Side-chain changes in a minibinder against a Bacteroides glycosyltransferase

The target is a glycosyltransferase from Bacteroides, possibly just one domain of it. The site is a largely hydrophobic patch of strands and helices, with polar and charged groups among the greasy ones.

Target sequence: MGRIVFAGNTAWGMYNFRGKLMKRLLTLGHEVIVIVPYDEYIHELSKLGLKVETVKLKAKSLNPWFDLRLLIQYYKFLAKLRPDICFFYTIKPNIYASIAASLLKIPHIAITTGLGYAFLSKNMISKIVKVLYEN

Starting binder, 66 residues: MKIKVKIKVRDKKDGSDKEIIKTKEIDDKDVSDLEIQQKVEELVVDAYLKAEDEGFKVIGVEVRID

Here is the predicted structure of the unmutated complex.
Amino acid sequence: MGRIVFAGNTAWGMYNFRGKLMKRLLTLGHEVIVIVPYDEYIHELSKLGLKVETVKLKAKSLNPWFDLRLLIQYYKFLAKLRPDICFFYTIKPNIYASIAASLLKIPHIAITTGLGYAFLSKNMISKIVKVLYEN
Amino acid sequence: MKIKVKIKVRDKKDGSDKEIIKTKEIDDKDVSDLEIQQKVEELVVDAYLKAEDEGFKVIGVEVRID
């Protein structure tokens, strides 16, 4: 039995695209925490049996103060939770939650649409997934 | 396409490092990005669950898609 964190930029997206996976992990006896901004789908995530933590995230903002605040929020959550593995989705969680998890040496995978904006060339590297190691 | 998940693990008993590898080959005709993401997620979860069942601590995750 372990502790698993999922983080994305909307509760709607996490519920609709990853709800089945998260429910499977709960059914197998794992603790599952989802970290998302507040939206009306928080209720649907809670109904699955997930623990929900909220962050203040402005996906379209270019204000670096909001991004720094977001990084600090992820760091505080991850430091307290010490999950065994994390799954991150979408641009800002992929960047800032990954930075926080790397600082805390927590294993994580960042999942992007379109096969990895950080790794892709249109030629042959079909890999989307950014993987960071913890020692 | 071939999805290869490599999870680095540490044996809790002796501290040795090992790898758990899960591979899935899928027909990539008309496969959406979301379906690929979900297959990756499933493989990573399956490898994590195997590591936990065997008393290993996960220390890293690597995914390769060919």

The binder lays its first helix across the target's Phe17, Arg18, Leu21, Phe87 and Tyr89, while its third strand runs past the target's Pro107 and Ile109. All structures here are modelled, and every effect on binding is a judgment computed from the predicted interface, with nothing measured. Each mutant is built on, and compared with, the current lead, initially the starting binder.

The first mutant is E41Q/V63F, and its predicted effect is negative. The binder's Glu41 forms a salt bridge with the target's Arg18 and a hydrogen bond with Tyr89. Neutral Gln41 keeps that hydrogen bond but loses Arg18 and Ile111, while Phe63 adds contact with the target's Val129. Either replacement could be responsible.

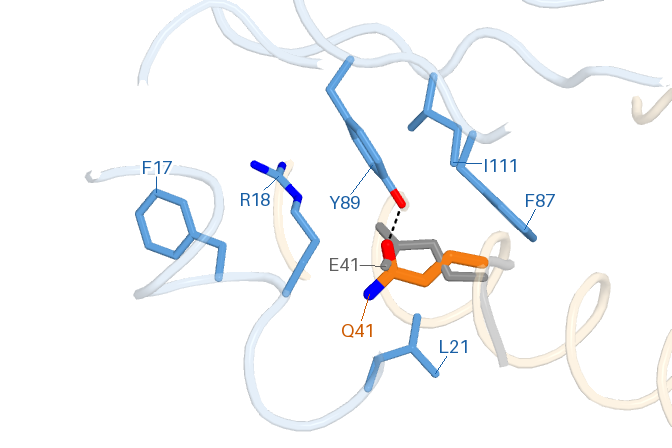
E41Q near the target's Arg18, Leu21 and Tyr89, with the old side chain gray, the new one orange and target residues blue. Here and below, any dashes link polar atoms that lie close in one sampled model; the text goes by what most predictions agree on, which may be fewer bonds.

With Q38L/Y48R, predicted affinity is much lower, and the model cannot place the binder reliably. Gln38 had hydrogen-bonded to the backbone of the target's Phe17, which a leucine side chain cannot do. Tyr48 had rested against the target's Ile4, His30, Asp84 and Ile85, a partly greasy spot that may suit a ring better than a charge.

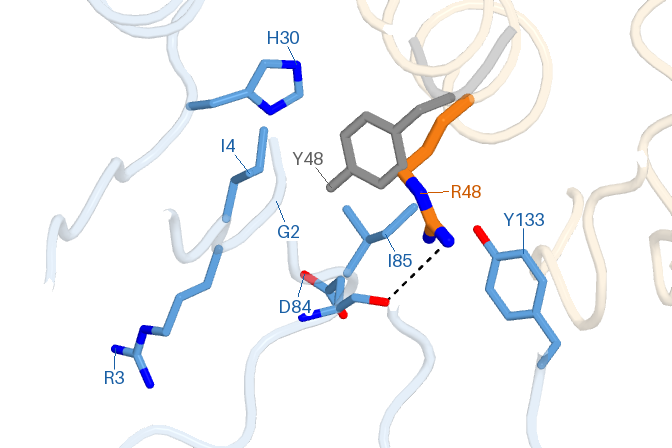
Y48R with the target's Ile4, His30, Asp84 and Ile85.

K8E/V63I leaves predicted affinity about the same. The binder's residue 8 gives up the target's Tyr133 and only grazes Lys122, while Ile63 keeps Ile109 and also reaches Phe119 and Leu120. The extra hydrophobic contact brings no net gain, so the starting binder stays.

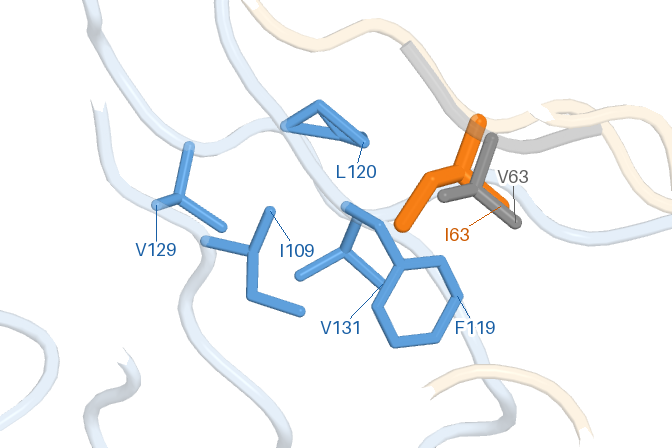
V63I with the target's Ile109, Phe119 and Leu120.

For Y48I/I59Y/V61I, the predicted effect is negative. Ile48 retains only the target's Ile85 from the tyrosine's broad footprint. Tyr59 remains marginal, and Ile61 settles against the target's Ile109. The binder also moves, and its Gln37 loses the target's Ile111 and Thr112. Removing the ring at 48 is a plausible cause, though not an isolated one.

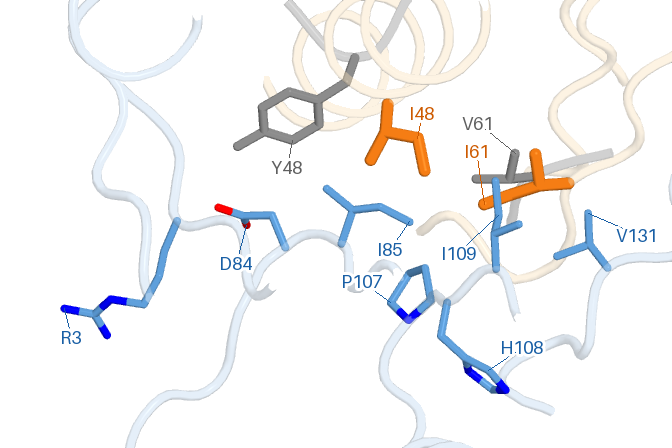
V61I and Y48I with the target's Asp84, Ile85 and Ile109.

Predicted affinity falls sharply with Q37G/L49R/R64I. Gln37 had hydrogen-bonded to the target's Arg18 and the Thr112 backbone; glycine does neither and tends to weaken helices. Arg49 still meets the target's Leu28 and His30, but brings a charge to a leucine's place. Position 64 has no lasting target contact in either form.

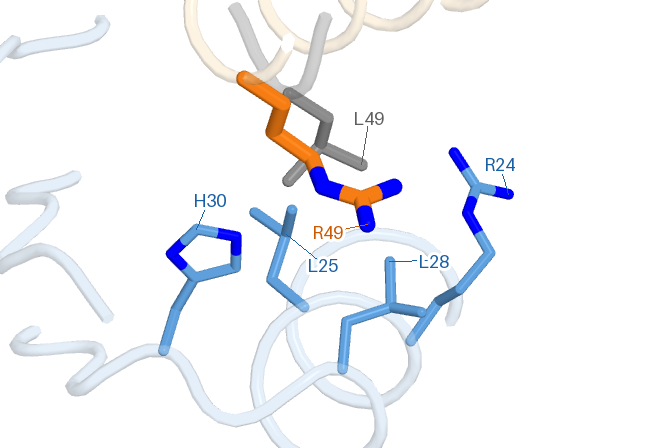
L49R with the target's Arg24, Leu25, Leu28 and His30.

E41D/V44E has a strongly negative predicted effect, and the binder adopts another pose. The shorter Asp41 keeps the salt bridge to the target's Arg18 but loses Tyr89, Leu21 and Ile111. Glu44 abandons the target's Phe87, whose ring is a natural partner for valine. Keeping the salt bridge is not enough here.

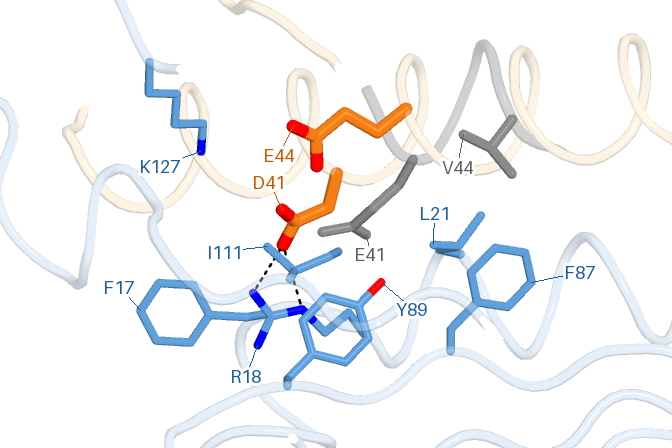
E41D and V44E with the target's Arg18, Phe87 and Tyr89.

E41R/D66N gives far lower predicted affinity, with no dependable bound arrangement. The binder's Asp66 had no stable contact to lose, so suspicion falls on Arg41, which would put a long, positive side chain where glutamate paired with the target's Arg18.

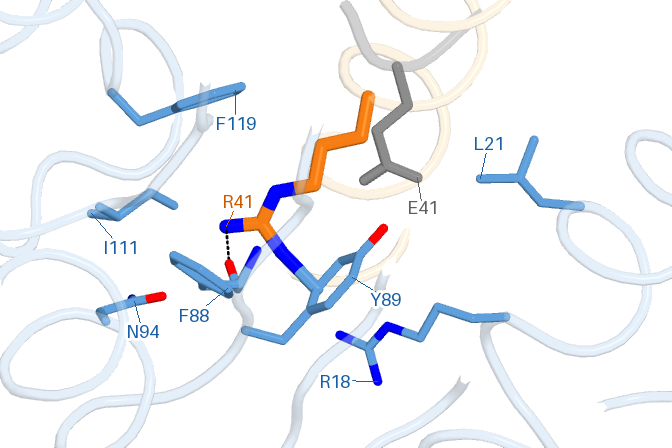
E41R with the target's Arg18, Leu21 and Tyr89.

The predicted effect of Q37R/V58L is strongly negative, and the model settles on no convincing complex. Arg37 would replace a hydrogen-bond partner of the target's Arg18 with a like charge. Leu58 also enlarges the side chain that touched the target's Pro107, so the blame cannot be assigned firmly.

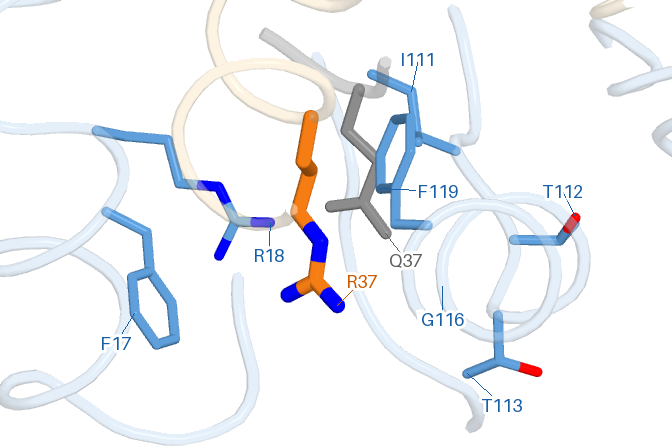
Q37R with the target's Arg18, Ile111 and Thr112.

D33T/D46Q/I59M lowers predicted affinity. Thr33 loses the aspartate's hydrogen bond to the backbone of the target's Gly114, Gln46 loses the salt bridge to the target's Arg24, and Met59 stays peripheral. The binder slides a little, and its Leu49 leaves the target's Leu28. The two acids may have helped hold the helix in register.

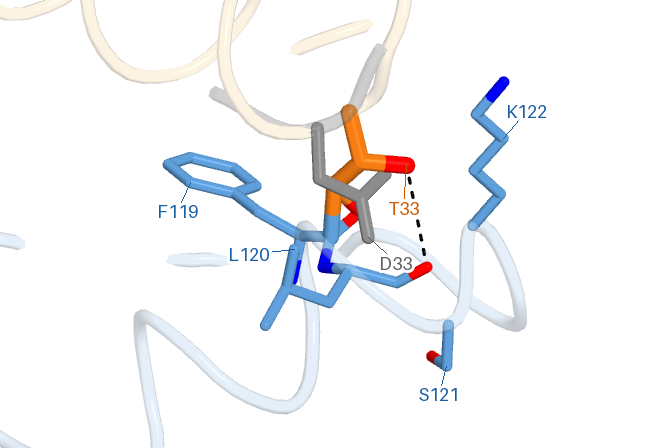
D33T near the target's Phe119, Leu120 and Lys122, with the old binder overlaid on the new pose.

With K8F/L34A/E41Y, the predicted effect is heavily negative, and the binder's placement becomes uncertain. Ala34 shortens the side chain that covered the target's Phe17, and Phe8 alters the one touching the target's Tyr133. Tyr41 may be too bulky for the space by the target's Leu21, Tyr89 and Ile111.

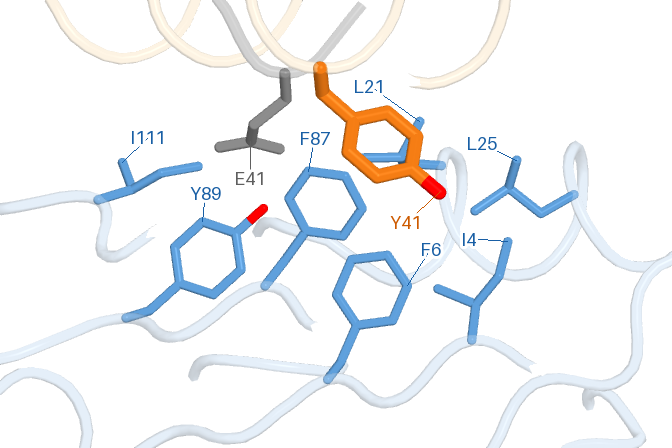
E41Y with the target's Leu21, Phe87, Tyr89 and Ile111.

For E52F/I59L, predicted affinity is higher. Glu52 had touched the target's Met1 and hydrogen-bonded to its backbone. Phe52 gives up that bond but spreads over Met1, Gly2 and His30, and the binder's Tyr48 gains a hydrogen bond to His30 while leaving Asp84. Leu59 only brushes the target's Pro107, making the new ring the likelier contributor. This mutant becomes the current lead.

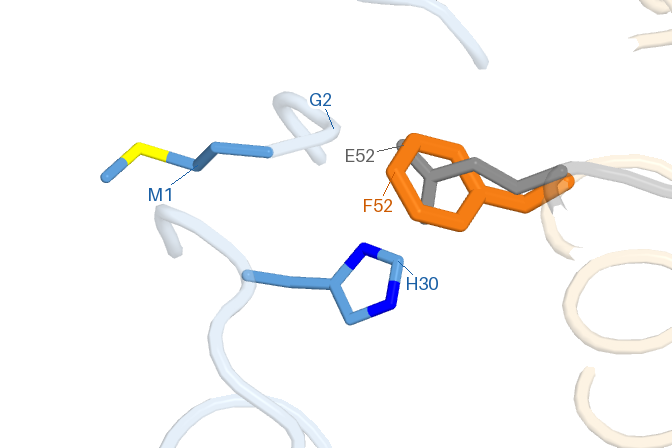
E52F with the target's Met1, Gly2 and His30.

E41S/E62S has a positive predicted effect. Ser41 sheds the salt bridge to the target's Arg18 and the contacts with Leu21 and Ile111, yet keeps the Tyr89 hydrogen bond. Position 62 is marginal before and after. The binder resettles, bringing its Leu49 against the target's Leu25. Gln41 also kept the Tyr89 bond, so serine's small size may matter, though removing the charge at 62 could contribute. Both replacements are carried forward.

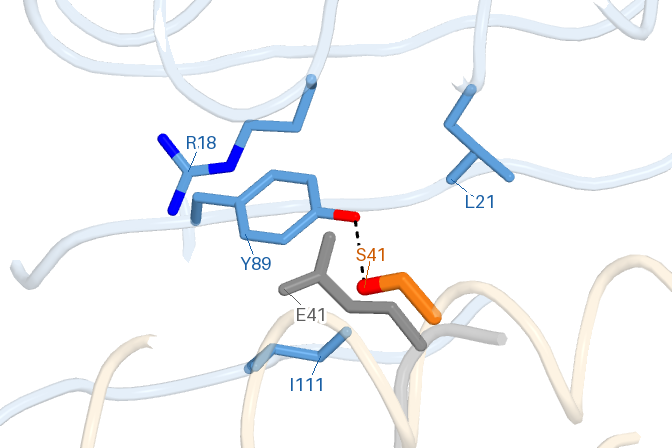
E41S with the target's Arg18, Leu21, Tyr89 and Ile111.

L34I/V63A makes little difference to predicted affinity. Ile34 covers the target's Phe17 as leucine did, Ala63 nearly lets go of the target's Ile109, and the binder's Tyr48 loses its hydrogen bond to His30. Neither lost contact appears essential, and the current lead is unchanged.

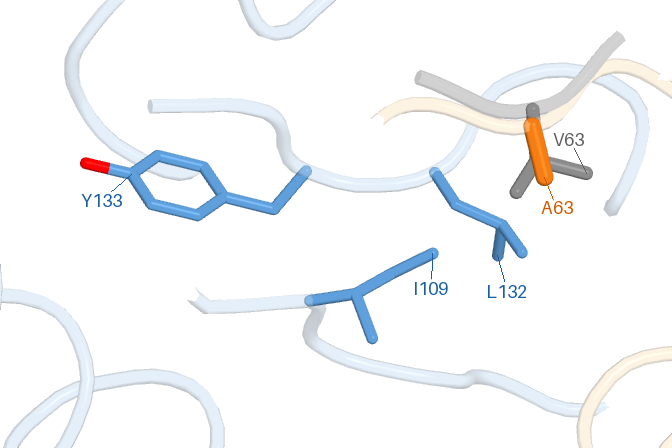
V63A with the target's Ile109, Leu132 and Tyr133.

Q37Y/V45F sends predicted affinity far lower, leaving no trustworthy pose. Val45 had nestled among the target's Leu21, Leu25 and Phe87, while Gln37 bonded to the target's Arg18 beside Ile111 and Thr113. A large ring at either position could keep the helix from seating.

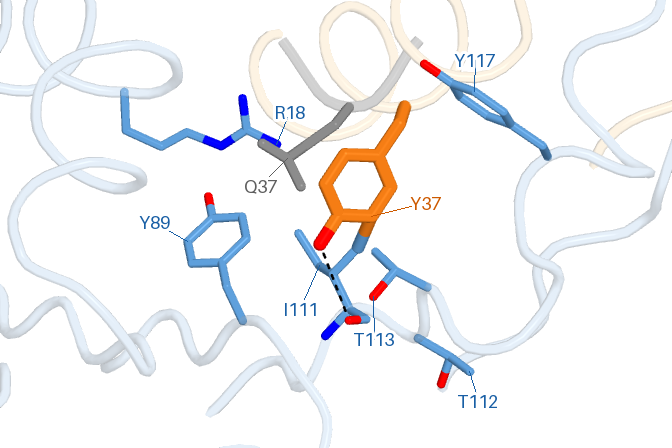
Q37Y with the target's Arg18, Ile111 and Thr113.

The predicted effect of Y48F/S62H is roughly neutral. Phe48 keeps the target's Ile4 and Ile85 and trades His30 for Asp84, while His62 makes no persistent contact. The tyrosine hydroxyl seems dispensable if the ring remains. The current lead is retained.

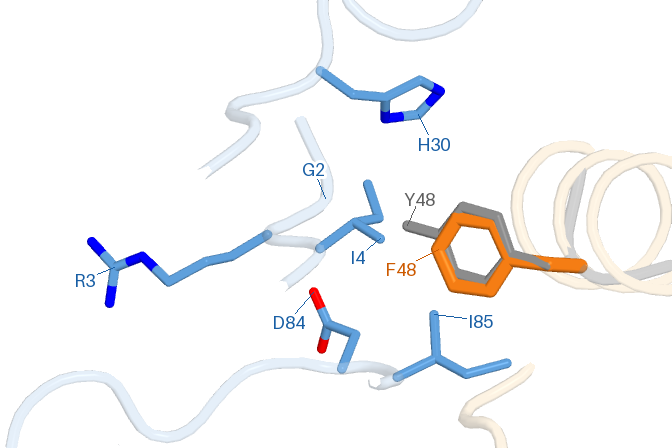
Y48F with the target's Ile4, His30, Asp84 and Ile85.

For E42V/Y48V/F52Y, the predicted effect is strongly negative. The binder docks differently: Val42 meets the target's Leu21, Val48 moves to Phe87 and Ile109, and Tyr52 leaves Met1, Gly2 and His30 for Ile85, Pro107 and a hydrogen bond to Glu134. These new contacts apparently fail to make up for the old ones, and again a mutant lacking a ring at 48 fares poorly.

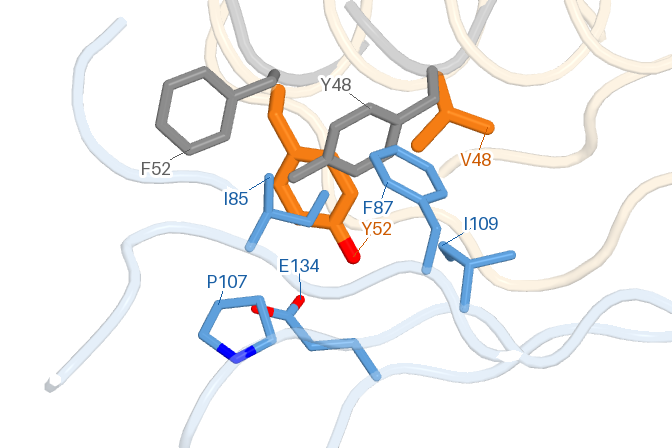
Y48V and F52Y near the target's Ile85, Phe87, Pro107 and Glu134, with the old binder overlaid on the new pose.

Q37S/Y48F/V63A raises predicted affinity. Ser37 keeps the hydrogen bond to the target's Arg18 while releasing Ile111 and Thr113. Phe48 again lies against the target's Ile4, Asp84 and Ile85, Ala63 retreats from Ile109, and the binder's Ile65 gains the target's Tyr117. Y48F and V63A each appeared in neutral mutants, which points toward Ser37 without isolating it. All three enter the current lead.

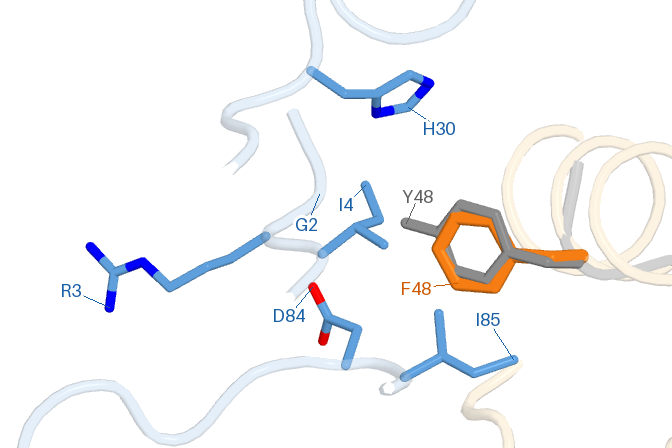
Y48F beside the target's Ile4, Asp84 and Ile85.

With L34I/D53S, predicted affinity is essentially unchanged. Ile34 preserves contact with the target's Phe17, and position 53 has no regular partner either way. The binder shifts and its Ile36 and Ile65 leave the target's Tyr117, with no evident net cost. These replacements are not kept.

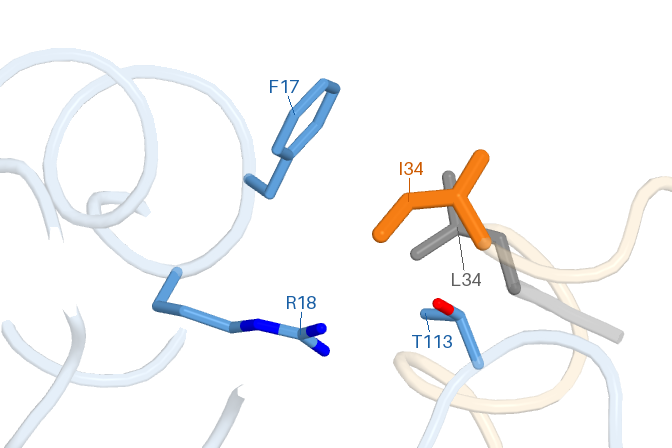
L34I with the target's Phe17, Arg18 and Thr113.

The best design overall therefore carries Q37S/E41S/Y48F/E52F/I59L/E62S/V63A. Its interface is confidently modelled, and its predicted affinity is much higher than the starting binder's.

Final sequence: MKIKVKIKVRDKKDGSDKEIIKTKEIDDKDVSDLEISQKVSELVVDAFLKAFDEGFKVLGVSARID

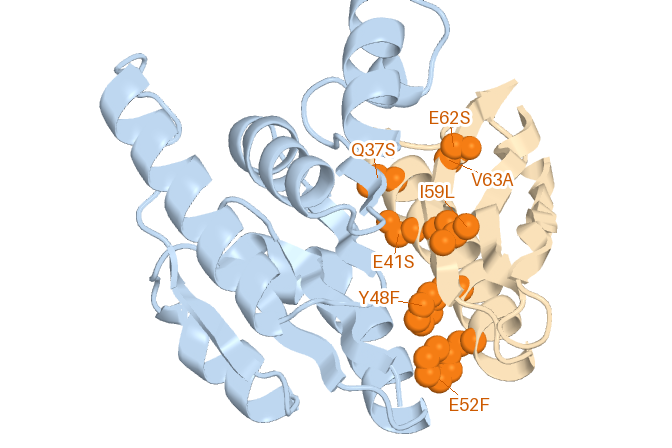
The final complex, with the target pale blue, the binder pale orange and side chains that differ from the start as orange spheres.

For this target, the predictions favor a helix with small polar residues at binder positions 37 and 41, where serines hydrogen-bond to the target's Arg18 and Tyr89. Along that helix they favor compact hydrophobic side chains: leucine or isoleucine at 34 against the target's Phe17, valines at 44 and 45 over Phe87, Leu21 and Leu25, and leucine at 49 by Leu28 and His30. Rings suit the far end, with phenylalanine or tyrosine at 48 over the target's Ile4 and Ile85, and phenylalanine at 52 by Met1, Gly2 and His30.

The best design also retains the binder's Gln38, bonded to the target's Phe17 backbone, and Asp46, paired with the target's Arg24. Its third strand adds Val58 and Val61 against the target's Pro107 and Ile109, while positions 62 and 63 look fairly tolerant.

The predictions argue against arginine or tyrosine at binder positions 37 and 41, glycine at 37, a ring at 45, charges at 44, 48 or 49, and branched aliphatic residues at 48. Every mutant combined replacements, so these single-position preferences remain inferences.